The target, UPF0180 protein ABC2430 from Shouchella clausii: MAKIGVQSNLSDVQQELQSKGYEVVQIENEQDGQDCECCIVSGRNADVAGISVPGQMSIIHAEGLSAEEIGQRVDEIVTQH

The starting minibinder, 83 residues long: SNNYSPEERKSILLEISLFLMSWIKGITKELKKSKFPGSPKIIEARKELEKIRREKKTVGDSIEGWKEVARRANMLALDLASN

The predicted pose of the binder on its target:
């Protein structure tokens, strides 16, 4: 099952992803996200432009999304490989 | 300086560091896959990656510093992916 990183203050997101069967790792620092396919962070704005490169992990910003919407985004990422 | 709470600052730095880690992993993978490891482009890219890794270690908790290192990694990743 895919390993998903979740910033430690997003307990509702963690619970939603665990209910879907994902292995959830709490992230406090960069190393915690090292082997994750996807990381959910609560940051309001990351000023760094992200462009996908093959083999990169996906980063989802939780602001403005429900735990269920985040779960749907993670499902899409994992099924697309 | 920006009016970020300690928690907001921690979250912003974590986001940037995750982006940077993702791009460094991608660059490293592309360099290991190269069929032409001795070409000038690949040699130059390895030197740039080494510089990025060094700067990452010295950036501390400067948001502006992290953004610049991440931008350089993003540019290198794009350059390698375009070929």
């Amino acid at each position: 099952m895919a390993k998903i990183g979740v910033q430690s203050n997003l307990s509702d997101v963690q619970q939603e992803l665990q209910s879907k069967g994902y292995e959830v790792v709490q992230i406090e620092n960069e190393q915690d996200g090292q082997d994750c396919e996807c990381c959910i962070v609560s940051g309001r704005n990351a000023d760094v432009a992200g462009i996908s490169v093959p083999g990169q992990m996906s980063i989802i910003h939780a602001e403005g999304l429900s735990a269920e919407e985040i779960g749907q985004r993670v499902d899409e990422i994992v099924t697309q490989h | 300086s920006n009016n970020y709470s300690p928690e907001e600052r921690k979250s912003i730095l974590l986001e940037i560091s995750l982006f940077l880690m993702s791009w460094i992993k991608g660059i490293t993978k592309e360099l290991k896959k190269s069929k032409f490891p001795g070409s000038p482009k690949i040699i130059e890219a390895r030197k740039e990656l080494e510089k990025i890794r060094r700067e990452k270690k010295t950036v501390g908790d400067s948001i502006e510093g992290w953004k610049e290192v991440a931008r350089r990694a993003n540019m290198l990743a794009l350059d390698l992916a375009s070929n």

The site combines target strand residues, including C39, V41, I59 and H61, with a patch around E30 and a largely nonpolar loop from A46 to M57. The binder lays helix 1 across this surface, while helix 3 meets the loop. Nothing here has been measured: the structures and all effects on binding are a model's predictions.

The first design, I16->L, ranks about level with the start, which remains the working design. Either side chain rests against target V48 from helix 1, so moving the branch point appears to matter little in this setting.

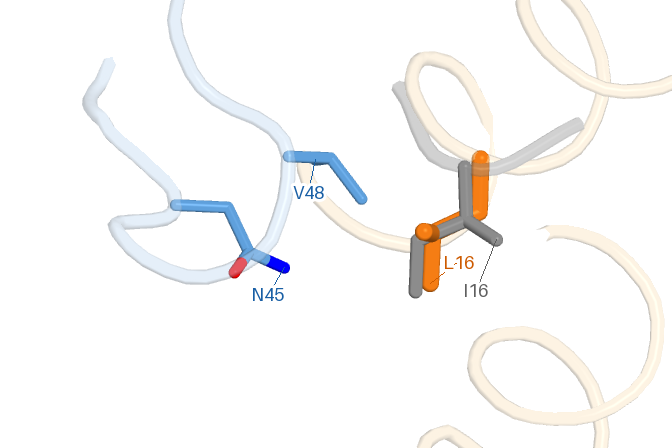
I16->L near target N45 and V48, with the old side chain gray, the new one orange and target residues blue. The close-ups each come from a single predicted structure, whose polar contacts are dashed; the text goes by what most predictions agree on, which may be fewer bonds.

G26->V, further along helix 1, is expected to make a much stronger binder and becomes the working design. Glycine only grazes target P54, whereas valine sits against target V53 and Q56, and binder W23 now reaches V53 too. Valine probably fills vacant space against the loop, and replacing a flexible glycine may also steady the helix.

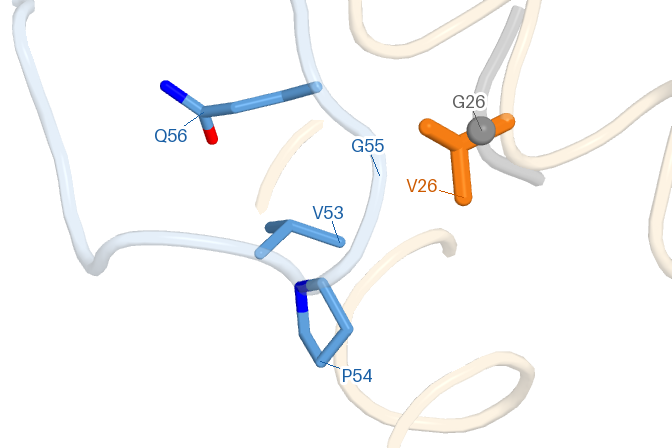
G26->V beside target V53, P54, G55 and Q56.

I16->V + L18->W + K67->V + A81->M ranks far lower and is dropped. The model cannot place this binder reliably, so only the old contacts offer clues. Binder L18 nestles among target E30, C39 and M57, where tryptophan may be too large, and binder K67 forms a salt bridge to target D47 that valine cannot make. No single mutation can be blamed.

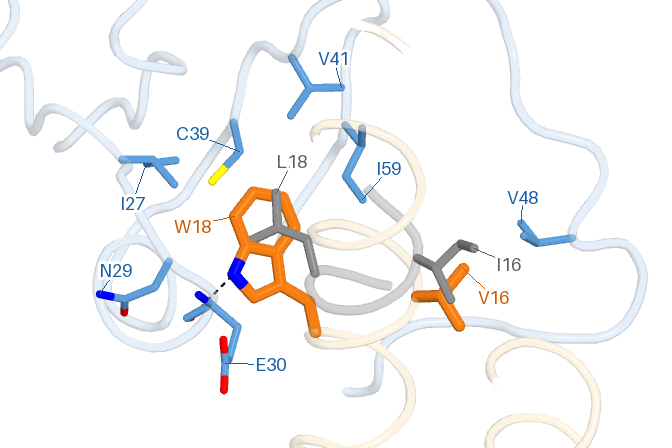
L18->W and I16->V, with target E30, C39, V41 and V48.

S17->R + F19->Q + R53->K + R71->I is expected to help slightly, and all four are carried forward. Binder R17 keeps serine's contact with target E30, bringing a positive charge near that acid. Binder Q19 still touches target I59 but gives up phenylalanine's contacts with V48 and A49. Positions 53 and 71, on binder helices 2 and 3, have no lasting contact with the target. The small gain belongs to the set as a whole.

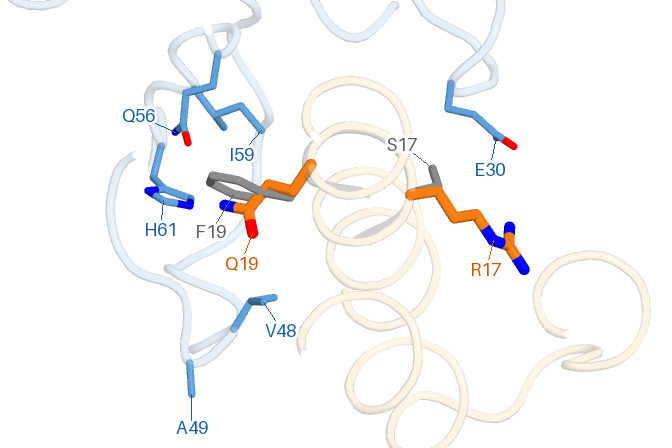
F19->Q and S17->R, with target E30, V48, A49 and I59.

E15->F + K25->H + V26->Q + A77->S is expected to be a much weaker binder. At binder position 15, hydrogen bonds to target A46 and H61 give way to a ring lodged among target V41, V48, I51 and their neighbours. The binder shifts, its H25 lacks lysine's hydrogen bond to the target Q34 backbone, and its positions 23 and 77 both lose target V53. The ring may pry the interface apart, though the other mutations could equally contribute.

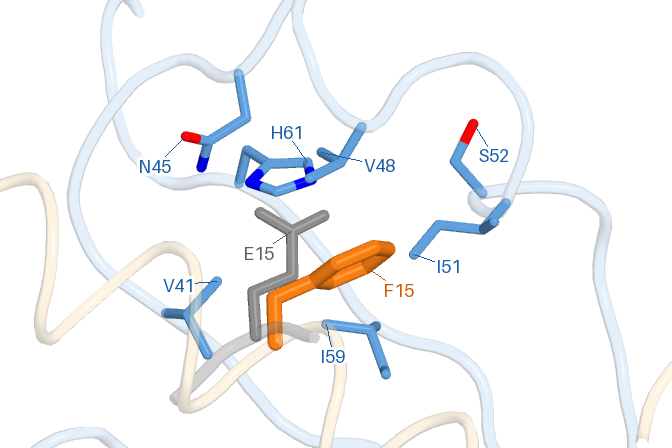
E15->F among target V41, V48, I51, I59 and H61.

I71->R, restoring the original residue, is expected to hurt, so isoleucine stays. Neither side chain engages the target steadily, yet binder W23 loses target V53 and binder N74 loses target G50. Any effect is presumably indirect, perhaps through how helix 3 sits.

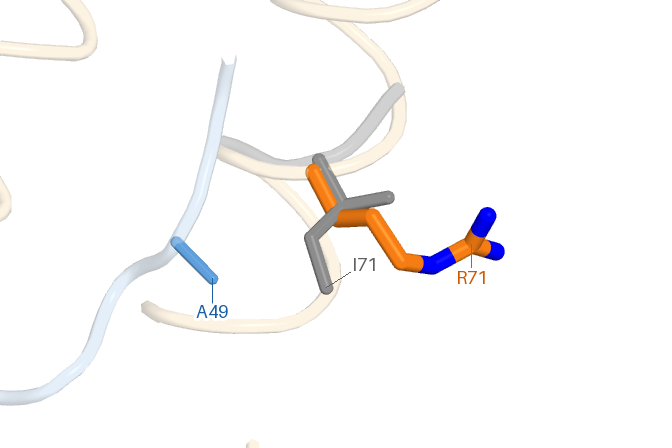
I71->R, with target A49.

W23->F, on helix 1, ranks lower. Tryptophan lies against target V53 and Q56 and hydrogen-bonds to the latter. Phenylalanine trades V53 for V48 and cannot make that bond, while binder N74 lets go of the target loop.

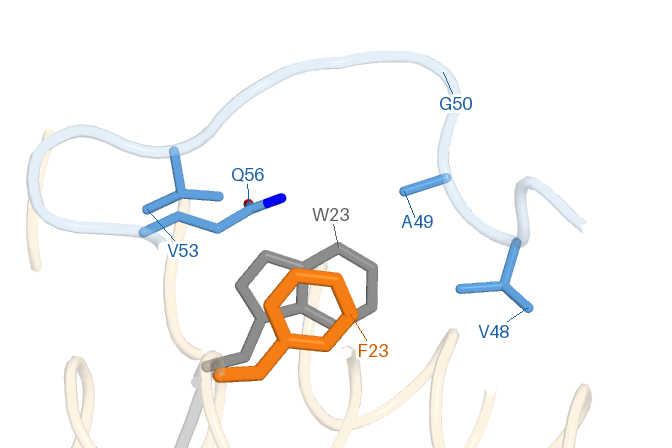
W23->F near target V48, V53 and Q56.

W23->L ranks about the same as the working design, which keeps its tryptophan. Leucine touches only target Q56, and it too forfeits the hydrogen bond and binder N74's original contacts. Those losses alone therefore cannot explain phenylalanine's result; side-chain shape may matter more.

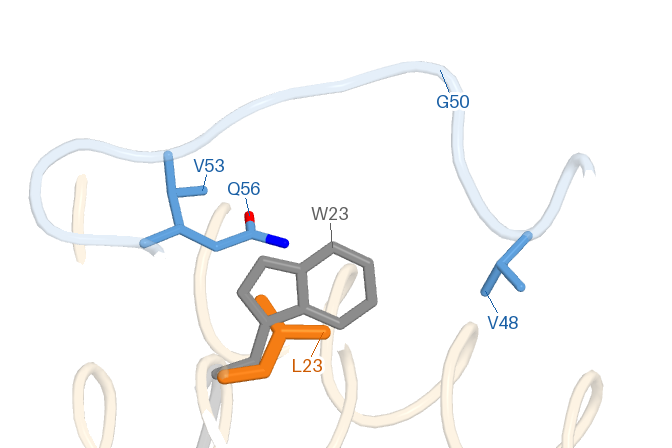
W23->L near target V48, G50, V53 and Q56.

M21->N is expected to make little difference and is not kept. Methionine leans on target E30 and Q34 from helix 1, while the shorter asparagine just brushes E30. Binder K67 regains its salt bridge with target D47, which may offset the loss.

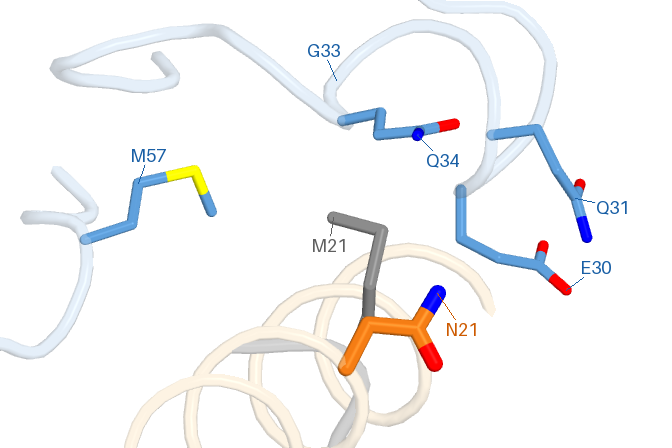
M21->N beside target E30, G33 and Q34.

A70->L, on helix 3, is expected to give a weaker binder. Alanine hardly reaches target V48; leucine meets target I51, but the binder moves. Its E15 and S22 lose hydrogen bonds to the target backbone at A46 and M57, and its Q19 leaves target I59. The added bulk seems to buy one contact at the expense of helix 1's seating.

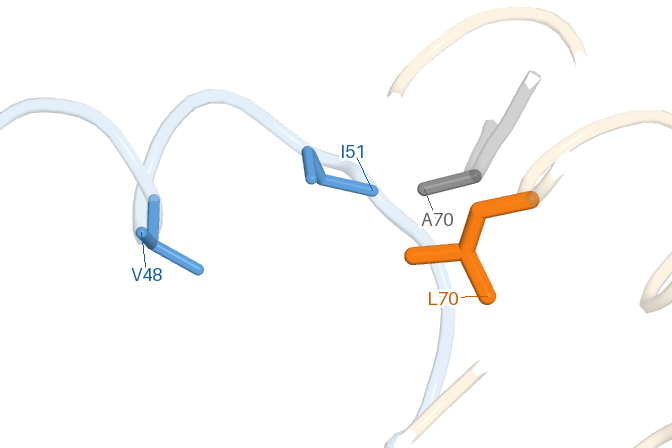
A70->L, with target V48 and I51.

N74->Y leaves the ranking essentially unchanged, and asparagine stays. Both residues hydrogen-bond from helix 3 to the backbone of target I51. The ring also covers target A49, I51 and V53, but binder W23 and V26 no longer pack against target Q56, so gains and losses plausibly cancel.

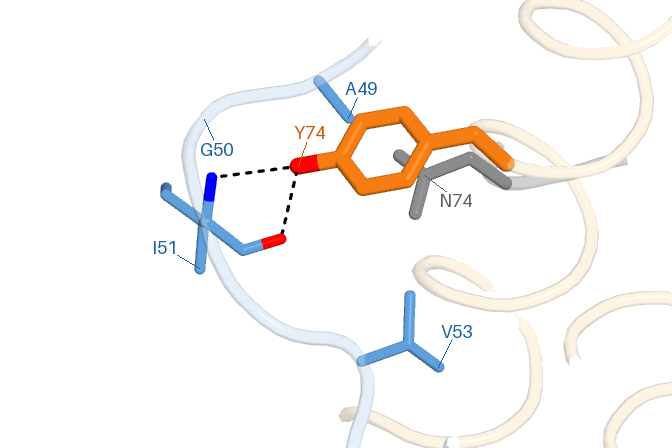
N74->Y alongside target A49, G50, I51 and V53.

I16->L, tried on the present working design, ranks far lower. Leucine keeps target V48 and adds A46, while binder S22 loses its hydrogen bond to target M57, and binder V26 and N74 lose target Q56 and G50 respectively. The local contacts do not explain so large a drop. The same mutation was neutral at the start, which suggests that tolerance depends on the surrounding sequence.

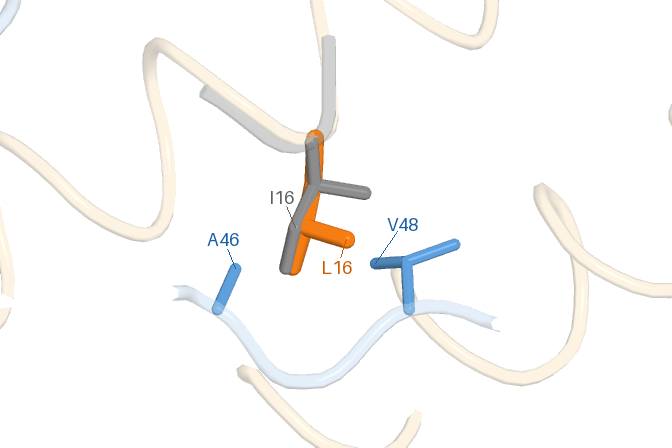
I16->L, with target A46 and V48.

Q19->F + W23->Y + V59->A + I71->R ranks on a par with the working design and is not adopted. Binder F19 recovers target V48 and A49, and binder Y23 keeps target V53 while hydrogen-bonding to the G50 backbone. Binder positions 59 and 71 make no persistent contact. Since I71->R alone is expected to hurt, the other mutations may compensate for it.

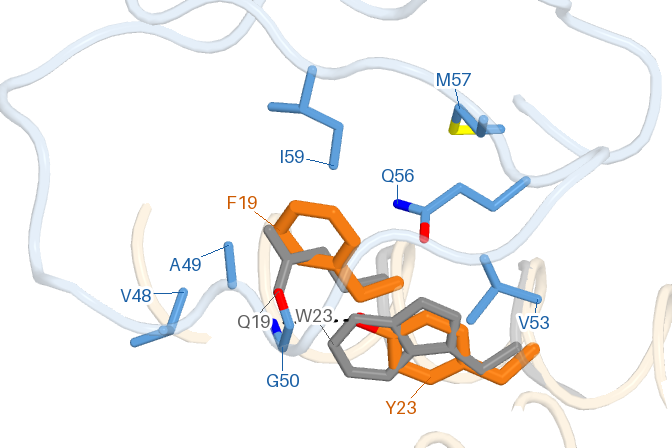
W23->Y and Q19->F, with target V48, A49, G50, V53 and I59.

I71->M is expected neither to help nor to hurt, and isoleucine is retained. Methionine likewise finds no steady partner on the target. Taken with the single arginine substitution, this hints that a nonpolar residue suits the position in this background, for reasons the contacts do not reveal.

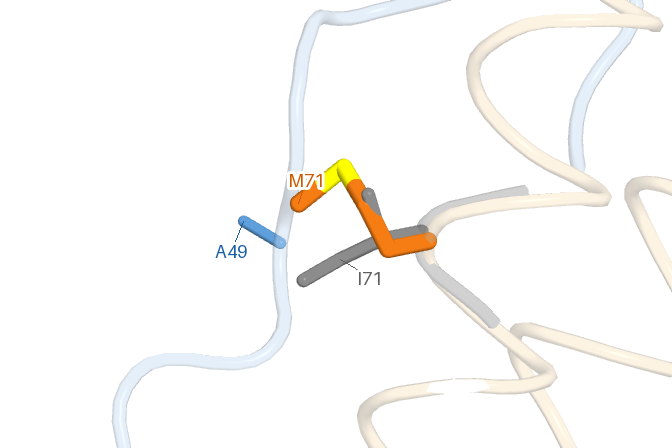
I71->M, with target A49.

K51->R ranks about level and is set aside. This swap preserves the charge at a helix 2 position away from the target, so a neutral result makes chemical sense.

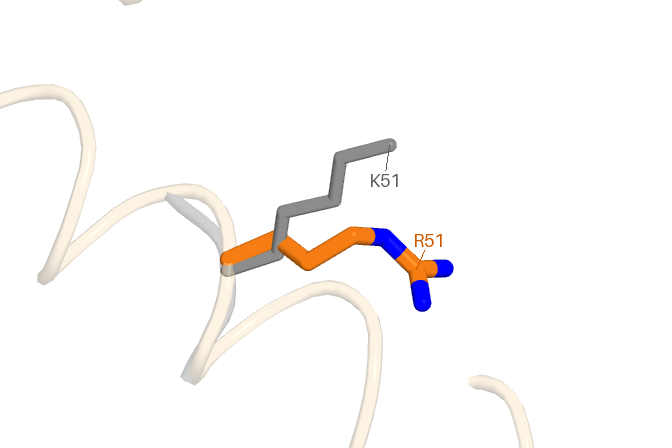
K51->R, with no target residue near enough to draw.

E15->A is expected to make a stronger binder and joins the working design. Glutamate hydrogen-bonds to target H61 and the A46 backbone and presses against I59; alanine simply sits on target V41. Partly burying a carboxylate probably costs more in lost hydration than those bonds repay. Small size may matter too, since phenylalanine here belonged to a design that ranked far lower.

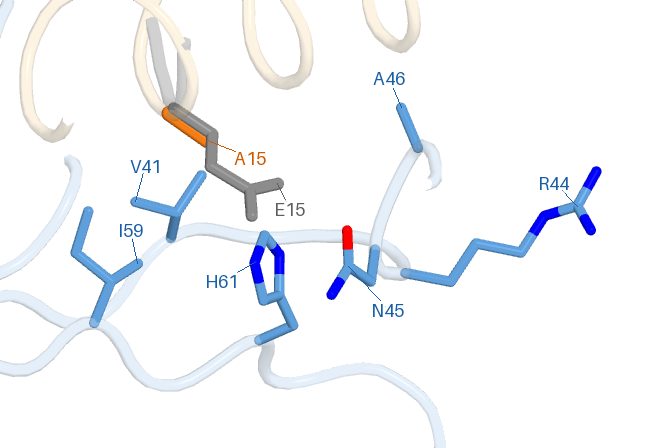
E15->A among target V41, A46, I59 and H61.

W23->L, now alongside A15, again ranks about the same, and tryptophan remains. Leucine holds on to target V53 and Q56 but loses the G50 contact and the hydrogen bond to Q56. That bond thus looks dispensable in both backgrounds.

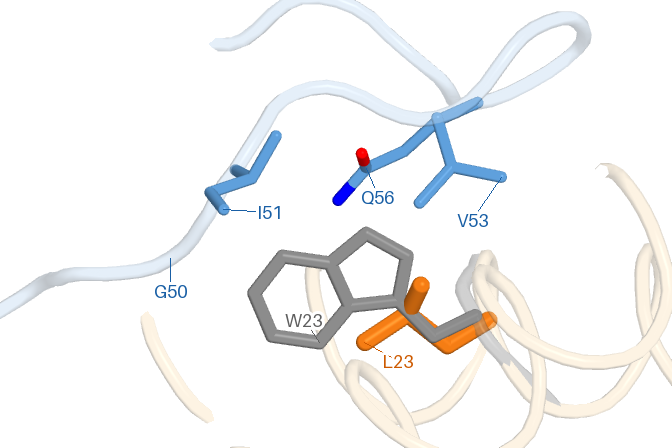
W23->L beside target G50, I51, V53 and Q56.

The best design overall carries E15->A + S17->R + F19->Q + G26->V + R53->K + R71->I. It has a confidently modelled interface and is expected to be a much stronger binder than the start.

Its sequence: SNNYSPEERKSILLAIRLQLMSWIKVITKELKKSKFPGSPKIIEARKELEKIKREKKTVGDSIEGWKEVAIRANMLALDLASN

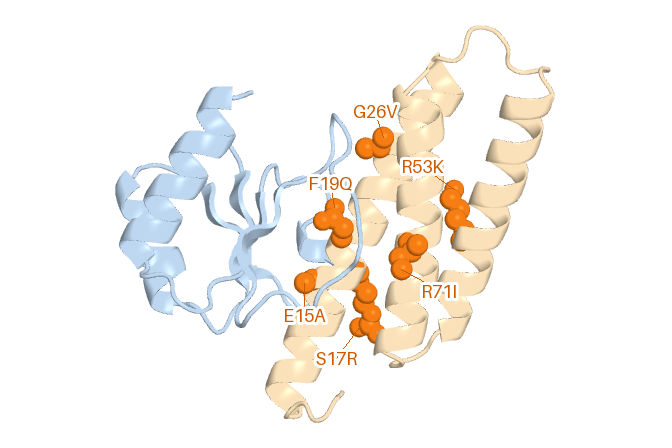
The final complex, with the target pale blue, the binder pale orange and side chains that differ from the start as orange spheres.

For this target, the predictions favor a helix with a mostly nonpolar face and well-placed polar anchors. Binder L14 lies on target Q7, I27 and N29, and binder L18 on target E30, C39 and M57. Binder K10 pairs with target E28, while binder S11 and S22 hydrogen-bond to target Q7 and the M57 backbone, although none of these positions is tested alone. The clearest preferences are for a small, uncharged side chain at binder position 15, over target V41, and valine rather than glycine at 26, against target Q56. Binder position 23 accepts tryptophan or leucine, and helix 3 holds the target's I51 to V53 stretch through A77, L78 and either asparagine or tyrosine at 74.

Within the binder, the predictions argue against leucine at 70, lone changes to phenylalanine at 23 or arginine at 71, and, in the later background, leucine in place of isoleucine at 16. They favor side chains that fill space without disturbing how helix 1 sits, even at the price of a hydrogen bond.